Designing a nanobody against a DUF4327 domain-containing protein

The target, a DUF4327 domain-containing protein from Oscillatoriales: MSQQVIHQMEKLQRQVHSLVKSDLIKPTDSLWKIAFLYGAEWEYWKRELLEFGFSMQDPISELLAVEGWDED

The starting nanobody, numbered sequentially along the chain: QVQLQESGGGLVQPGGSLRLSCAASGSIFSIEAMGWYRQAPGKQREQVATIFDSGATLYADSVKGRFTISRDNAKNTVYLQMNSLKPEDTAVYYCNALIIDLGGGYLISWGQGTQVTVSS

Modelled complex:
């Protein structure tokens, strides 16, 4: 697991947290809403999410619940 | 199968206004979000405005106060009212949507684009 991938996923998590806090999206929405917001880059983020074991139907709250992306 | 069709583009003078429309048709159970992107020659496609099923909106900083996104749920249509147009708004404008089809599947659909030209 590369440190670069872990840092990018933390950036995504922070952006998604901000969108939820602003009431633009809900924690119960599927990860498909994240893919939509990233537009042309969504194939990249979909691949990263799948590699970390997510399904696109998973709720956003599952992404937000991850406490760390780096090696312990 | 879902299709998005943009309309309303054209040539306009600086300071003028245009209203873009985008109608979604096909096998649609619900539309979770709709939005507008634009791409100017030699530049990357950029987000302009998004409207969610909640009614919440998100705008690019460059268009805040000048552009307004709205939707007509009965017609599955999104609009972009563009006021106080500037030459830098010249681009091809693309509509997109996050759709749940009648089979329960998720898809992201894009329109073919409509040209907006603001000439000084």
């Amino acid at each position: 697991m590369s440190q670069q991938v872990i840092h990018q996923m933390e950036k995504l998590q922070r952006q998604v947290h901000s969108l939820v806090k602003s009431d633009l999206i809900k924690p119960t929405d599927s990860l498909w809403k994240i893919a939509f917001l990233y537009g042309a880059e969504w194939e990249y983020w979909k691949r990263e999410l799948l590699e970390f074991g997510f399904s696109m139907q998973d709720p956003i709250s599952e992404l937000l619940a991850v406490e760390g992306w780096d090696e312990d | 199968q879902v299709q998005l069709q943009e309309s309303g583009g054209g040539l306009v003078q600086p300071g003028g206004s245009l209203r873009l429309s985008c109608a979604a048709s096909g096998s649609i159970f619900s539309i979770e979000a709709m939005g507008w992107y634009r791409q100017a020659p030699g530049k990357q496609r950029e987000q302009v405005a998004t409207i969610f099923d909640s009614g919440a909106t998100l705008y690019a900083d460059s268009v805040k106060g000048r552009f307004t996104i709205s939707r007509d749920n009965a017609k599955n249509t999104v609009y972009l009212q563009m006021n106080s147009l500037k030459p830098e708004d010249t681009a091809v404008y693309y509509c997109n949507a996050l759709i749940i089809d009648l089979g329960g599947g998720y898809l992201i659909s894009w329109g073919q684009g409509t040209q907006v030209t603001v000439s000084s």

All structures and outcomes here are computed rather than measured, with each change judged by how the predicted interface responds.

The first step changes A to E at position 33 and G to M at position 35 of the nanobody. In CDR1, A33 rests on the target's F36, which G35 only grazes. The pair is predicted to be damaging, and the starting design remains the running best. No reliable pose emerges, perhaps because there is little room for longer side chains beside that ring.

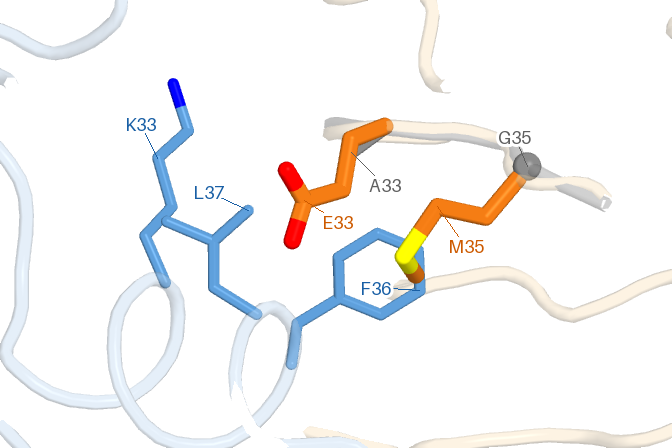
Binder positions 33 (A to E) and 35 (G to M) near target K33, F36 and L37, with the variant laid onto the earlier pose, old side chains gray, new ones orange and target residues blue. In every panel, a dashed line is a polar contact in that particular model; the text counts only contacts that most of the models share.

Next come L to R at position 58, in CDR2, and Y to H at position 106, in CDR3. L58 has no consistent contact, while Y106 lies against the target's S30 and W32. This is predicted to be advantageous, and both substitutions enter the running best. R58 reaches target L24, H106 keeps W32 but leaves S30, and binder F52 picks up target K33. Arginine's long stem may extend the nonpolar contact, though either substitution could be responsible.

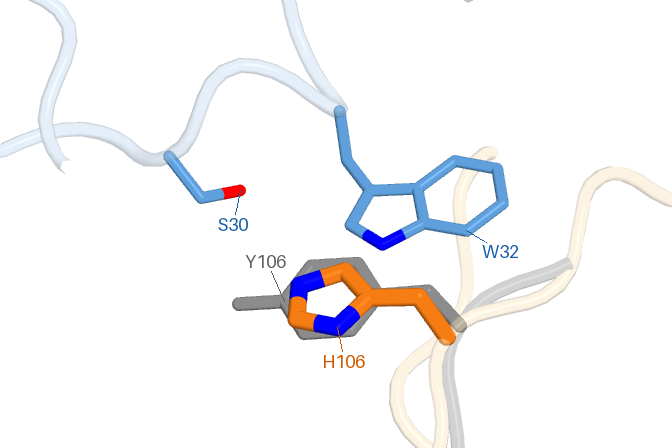
Y to H at binder position 106, beside target S30 and W32.

The third step makes A to P at position 33 and L to F at position 98. A33 touches target F36, and L98, in CDR3, sits against target W32, K33 and F36. The prediction is severely damaging, with no dependable pose. Proline may distort CDR1, or phenylalanine may overfill the space that leucine occupies.

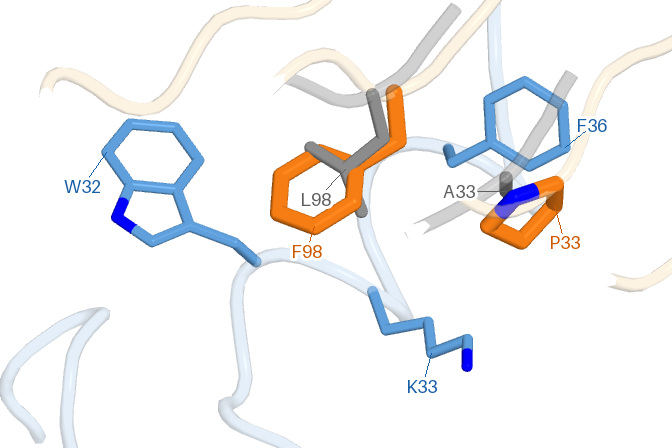
L to F at binder position 98 and A to P at 33, with target W32, K33 and F36.

We then have M to Y at position 34 and G to S at position 105. M34 only brushes target F36, and G105 has no lasting contact. Together they are predicted to be advantageous and are carried forward. Y34 and S105 engage the target no more than their predecessors, but framework Q47 gains a hydrogen bond to the backbone of target L37, and binder I108 loses target A35. The benefit may be indirect, through the way the loops sit.

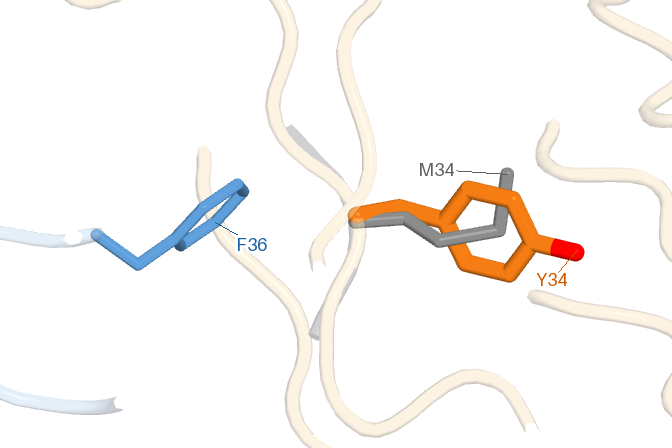
M to Y at binder position 34, near target F36.

Step five introduces D to Q at position 53 and N to I at position 96. D53, in CDR2, forms a salt bridge with target K33, and N96, in CDR3, lies on target F36. The result is predicted to be strongly damaging. Q53 has no stable contact, while I96 stays on F36. Binder Y37 gains a hydrogen bond to the backbone of target G39, and binder I108 meets target W42, but these apparently do not offset the lost charge pair or the change at 96.

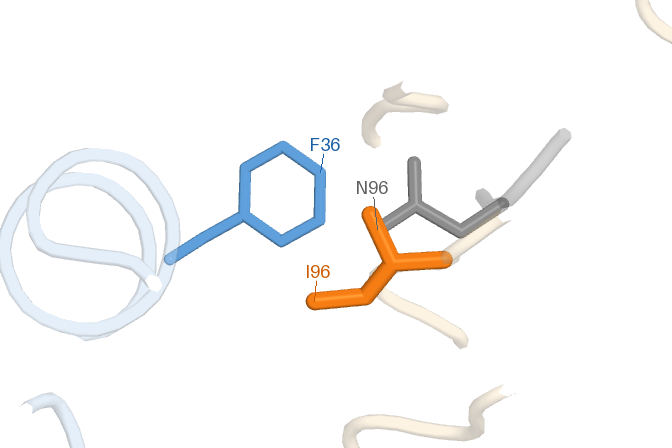
N to I at binder position 96, next to target F36.

Within CDR2, the next step puts S to D at position 54 and A to I at position 56. S54 skims target L24 and K26, and A56 sits on L24. This pair is predicted to be very damaging. D54 forms a salt bridge with K26 and binder I108 reaches target W42, but I56 only grazes target D23, L24 and K26. Binder Q47 loses its hydrogen bond, and binder T50 comes off target F36. The bulkier isoleucine may push the loop away, at a cost the new salt bridge cannot repay.

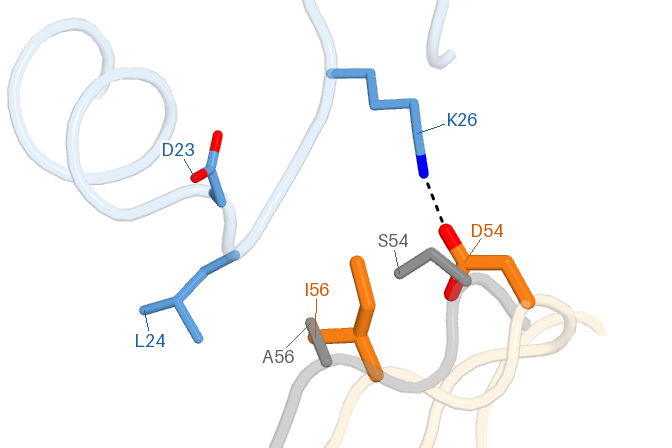
A to I at binder position 56 and S to D at 54, with target D23, L24 and K26.

Step seven tries F to Q at position 52 and I to W at position 108. F52, in CDR2, is nestled among target L24, I25, K33 and L37, and I108, in CDR3, rests on target F36. A severely damaging effect is predicted, and the complex has no trustworthy pose. Glutamine is probably a poor replacement for a ring in such nonpolar surroundings, although tryptophan's bulk could also contribute.

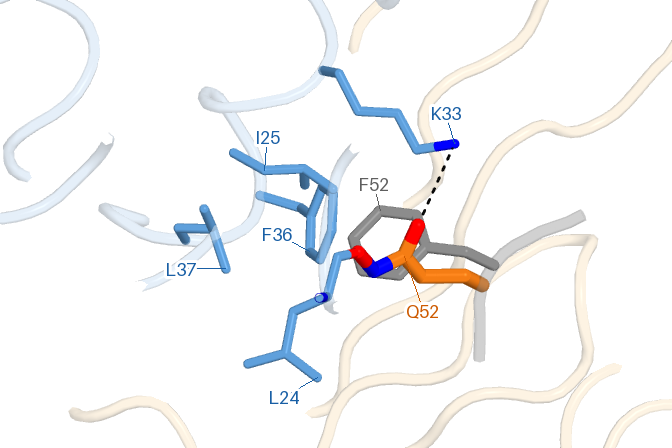
F to Q at binder position 52, among target L24, I25, K33, F36 and L37.

Now S goes to G at position 54 and I to V at position 108, trimming a serine that brushes target L24 and K26 and an isoleucine on target F36. The combination is predicted to be heavily damaging. G54 makes no steady contact, and V108 still touches F36. These modest differences do not explain the size of the effect, though glycine might loosen CDR2.

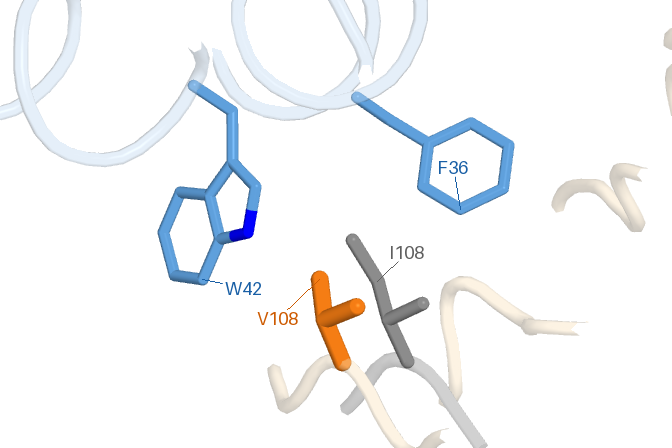
I to V at binder position 108, with target F36 and W42.

The ninth step takes N to Y at position 96 and L to I at position 98. Both original residues touch target F36, and L98 also meets target W32 and K33. This is predicted to be severely damaging, and no convincing pose is found. A large ring at 96 or branching closer to the backbone at 98 may spoil the fit around F36.

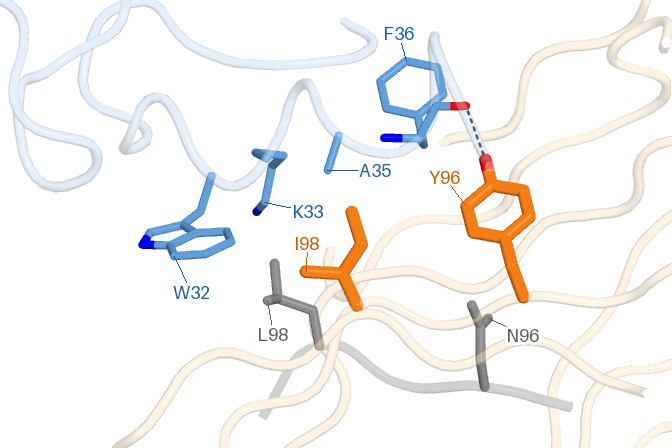
L to I at binder position 98 and N to Y at 96, with target W32, K33, A35 and F36.

Y to I at position 34 then accompanies D to N at position 53. Y34 is in marginal contact with target F36, and D53 pairs with target K33. The predicted effect is strongly damaging, leaving the pose uncertain. Asparagine keeps aspartate's shape without its charge, which points to the salt bridge, but losing the tyrosine may matter too.

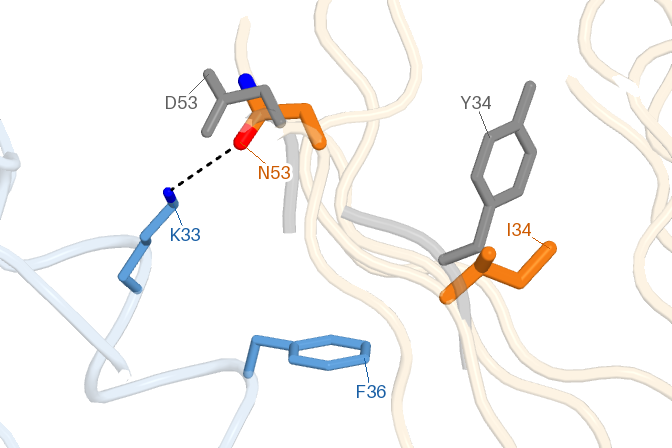
D to N at binder position 53 and Y to I at 34, with target K33 and F36.

Step eleven combines Y to R at position 34 with S to G at position 54. The old residues lie at the fringe, Y34 by target F36 and S54 by target L24 and K26. The variant is predicted to be very damaging. R34 still grazes F36 and G54 has no regular partner, while binder Q47 loses its hydrogen bond and binder F52 slips off L24. Such losses elsewhere suggest a change in loop shape or seating.

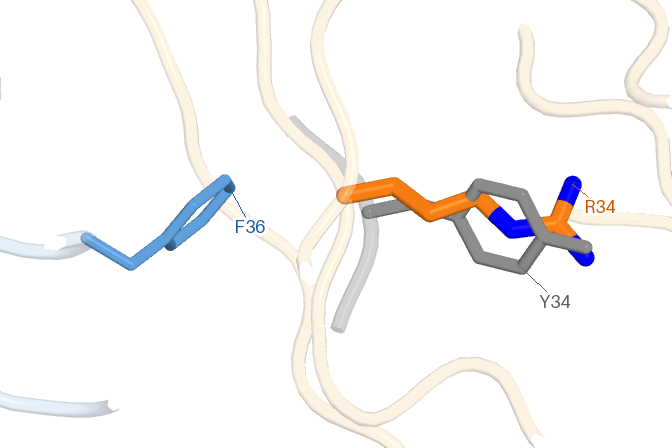
Y to R at binder position 34, near target F36.

The following step makes F to S at position 29, in CDR1, and T to I at position 50, in CDR2. F29 has no consistent target contact, whereas T50 lies against target F36 and L37. The pair is predicted to be advantageous and joins the running best. S29 stays clear of the target, and I50 keeps both of threonine's partners. Replacing a hydroxyl with hydrocarbon while keeping the branched shape plausibly suits this oily patch, although S29 may share the credit.

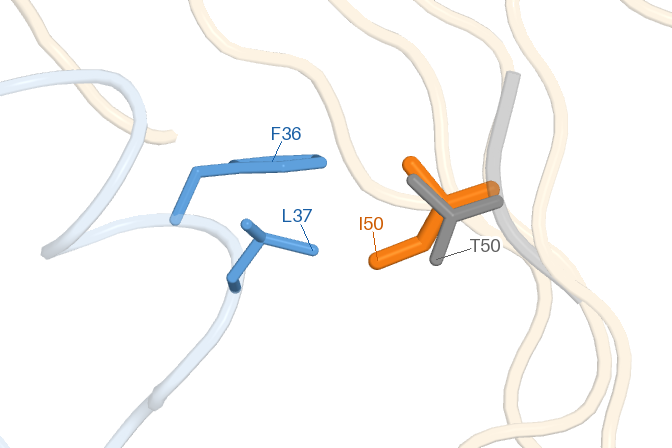
T to I at binder position 50, against target F36 and L37.

In CDR3, step thirteen changes H to I at position 106 and I to Y at position 108. By now H106 both touches and hydrogen-bonds to target W32, and I108 rests on target F36. The prediction is strongly damaging. I106 moves to target Q57, with side-chain contact and a backbone hydrogen bond, and Y108 spreads over target W32, A35 and F36. Binder Q47 shifts its hydrogen bond from target L37 to F36 and meets target G39. Binder I50 loses L37, binder A56 loses target L24, and binder E32 nears the like-charged target D29. The nanobody seems to settle into a different, poorer fit.

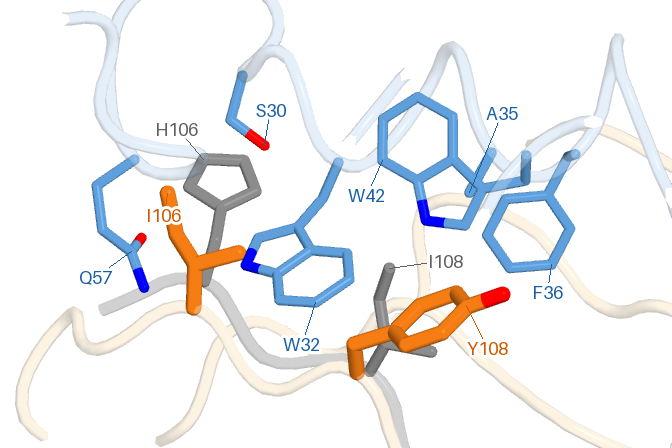
I to Y at binder position 108 and H to I at 106, with the old binder laid onto the new pose near target S30, W32, A35, F36, W42 and Q57.

Next, Y to L at position 34 is paired with H to I at position 106. Y34 skims target F36, and H106 holds target W32. This step is predicted to be severely damaging and yields no reliable pose. Isoleucine cannot supply histidine's side-chain hydrogen bond, a possible cost in both variants that carry it.

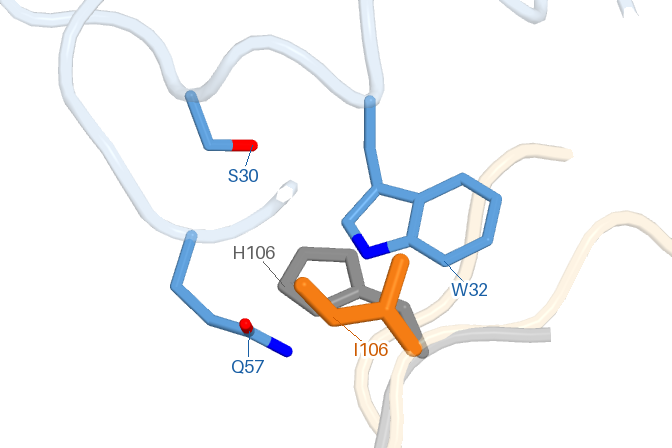
H to I at binder position 106, with target S30, W32 and Q57.

Step fifteen brings D to N at position 53 and N to V at position 96, replacing the salt-bridge partner of target K33 and a neighbor of target F36. The outcome is predicted to be heavily damaging. N53 hydrogen-bonds to K33, and V96 remains on F36. A neutral hydrogen bond seems not to replace the charge pair, though every substitution at 53 has come with a second change.

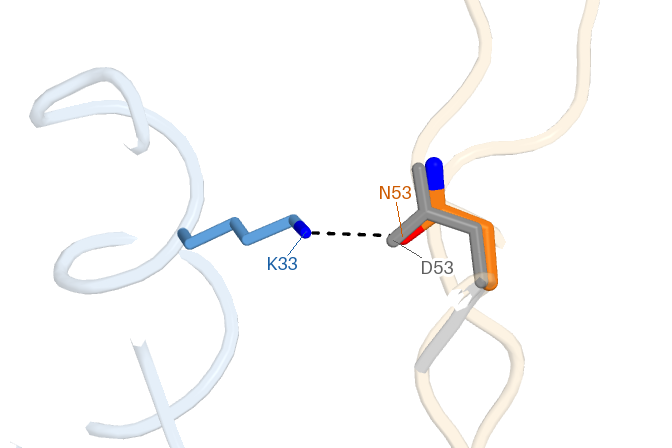
D to N at binder position 53, facing target K33.

Then come I to L at position 50 and T to S at position 57. I50 touches target F36 and L37, while T57, also in CDR2, just brushes target L24. These are predicted to be damaging. S57 brushes L24 as before, but L50 keeps only L37. Threonine and isoleucine both branch next to the backbone and both reach F36, so shape probably matters here as well as hydrophobicity.

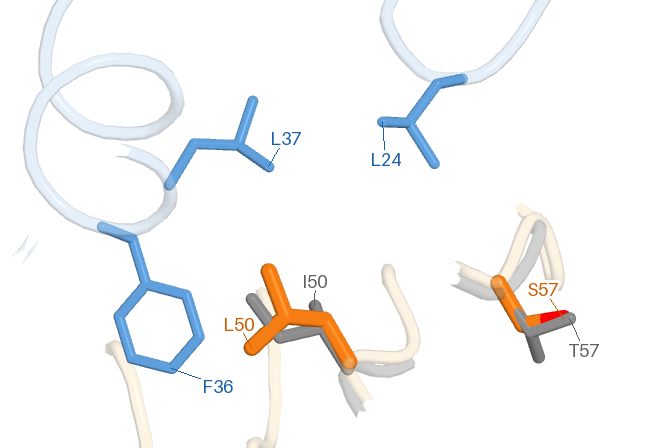
I to L at binder position 50 and T to S at 57, with target L24, F36 and L37.

Step seventeen has Y to H at position 34 and I to M at position 108. Y34 grazes target F36, and I108 lies against it. A damaging effect is predicted. H34 remains peripheral, while M108 extends across target W32, A35 and F36. The wider contact brings no net gain, and the contacts alone do not show why.

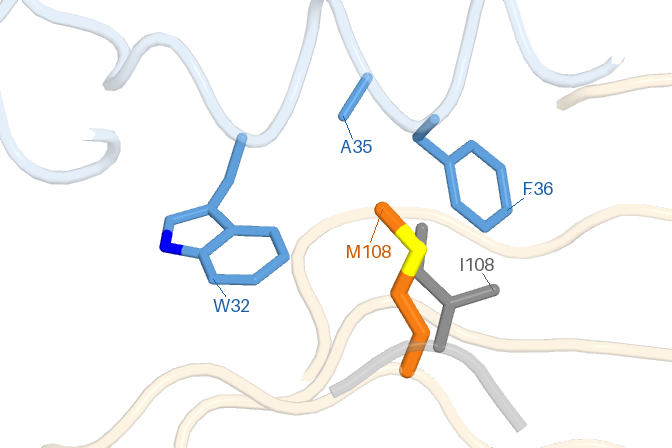
I to M at binder position 108, with target W32, A35 and F36.

At the same two sites flanking target F36, the next step makes Y to I at position 34 and I to L at position 108. It is predicted to be very damaging. I34 hardly touches F36, and L108 meets target W32, F36 and W42. Binder Y37 gains a hydrogen bond to the F36 backbone, but binder I50 loses target L37, suggesting that the nanobody tilts away from part of its nonpolar patch.

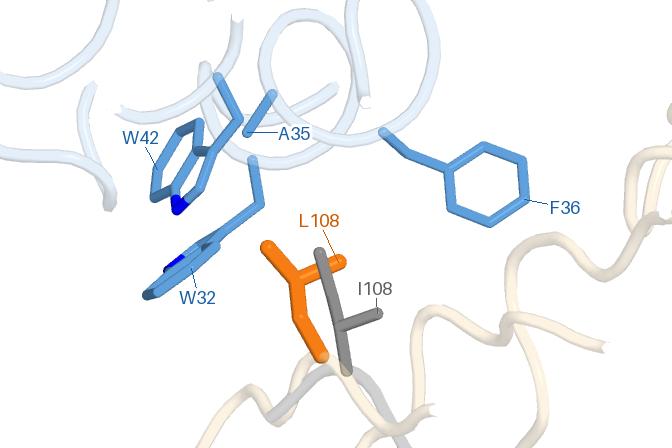
I to L at binder position 108, with target W32, A35, F36 and W42.

Step nineteen changes A to M at position 33 and S to T at position 54. A33 sits on target F36, and S54 now only brushes target K26. The pair is predicted to be damaging. M33 reaches target K33, F36 and L37, and T54 has no steady contact. Binder F52 loses K33 and binder A56 loses target L24, so methionine may gain its contacts by crowding out CDR2.

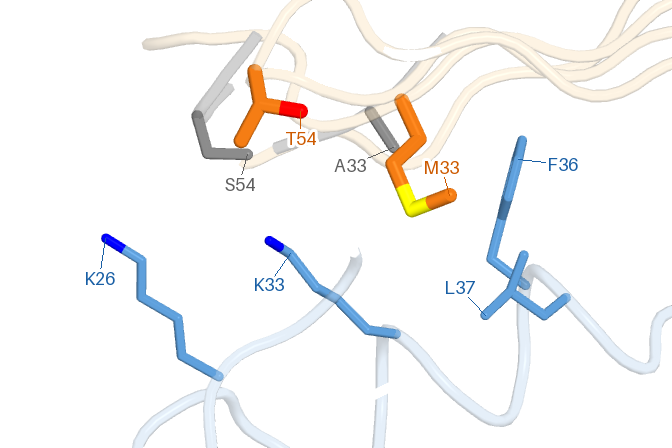
A to M at binder position 33 and S to T at 54, with target K26, K33, F36 and L37.

The overall best is the design from step twelve, carrying S29, Y34, I50, R58, S105 and H106. It is predicted to be far better than the start, with a confidently modelled interface.

Its sequence: QVQLQESGGGLVQPGGSLRLSCAASGSISSIEAYGWYRQAPGKQREQVAIIFDSGATRYADSVKGRFTISRDNAKNTVYLQMNSLKPEDTAVYYCNALIIDLGGSHLISWGQGTQVTVSS

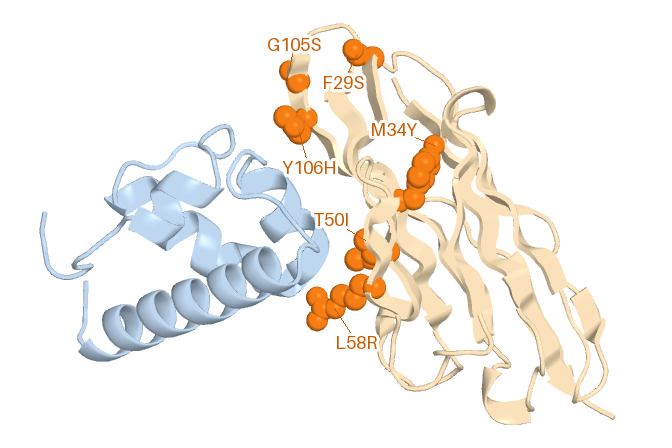
The whole final complex, with the target pale blue, the binder pale orange and side chains that differ from the start as orange spheres.

The predictions favor a close fit around the target's helical W32, K33, F36 and L37, extending to L24 and I25 in a loop. Target F36 is central, surrounded by the binder's small A33, branched I50 and I108, compact N96, and L98, which also touches W32 and K33. On the loop side, they favor an aromatic residue at binder position 52, a small one at 56 and a long arginine at 58, all meeting target L24.

The favored polar contacts are an acid at binder position 53 for target K33, which binder E32 also touches, histidine at 106 for target W32, and framework Q47 for the backbone of target L37. Binder Y34 and S54 look worth keeping despite their slight contact.

The predictions argue against enlarging binder positions 33 or 56, neutralizing 53, reshaping the residues around target F36, or adding contacts at the expense of those with target L24 and L37. Because every step changed two residues, each preference for a single position remains an inference.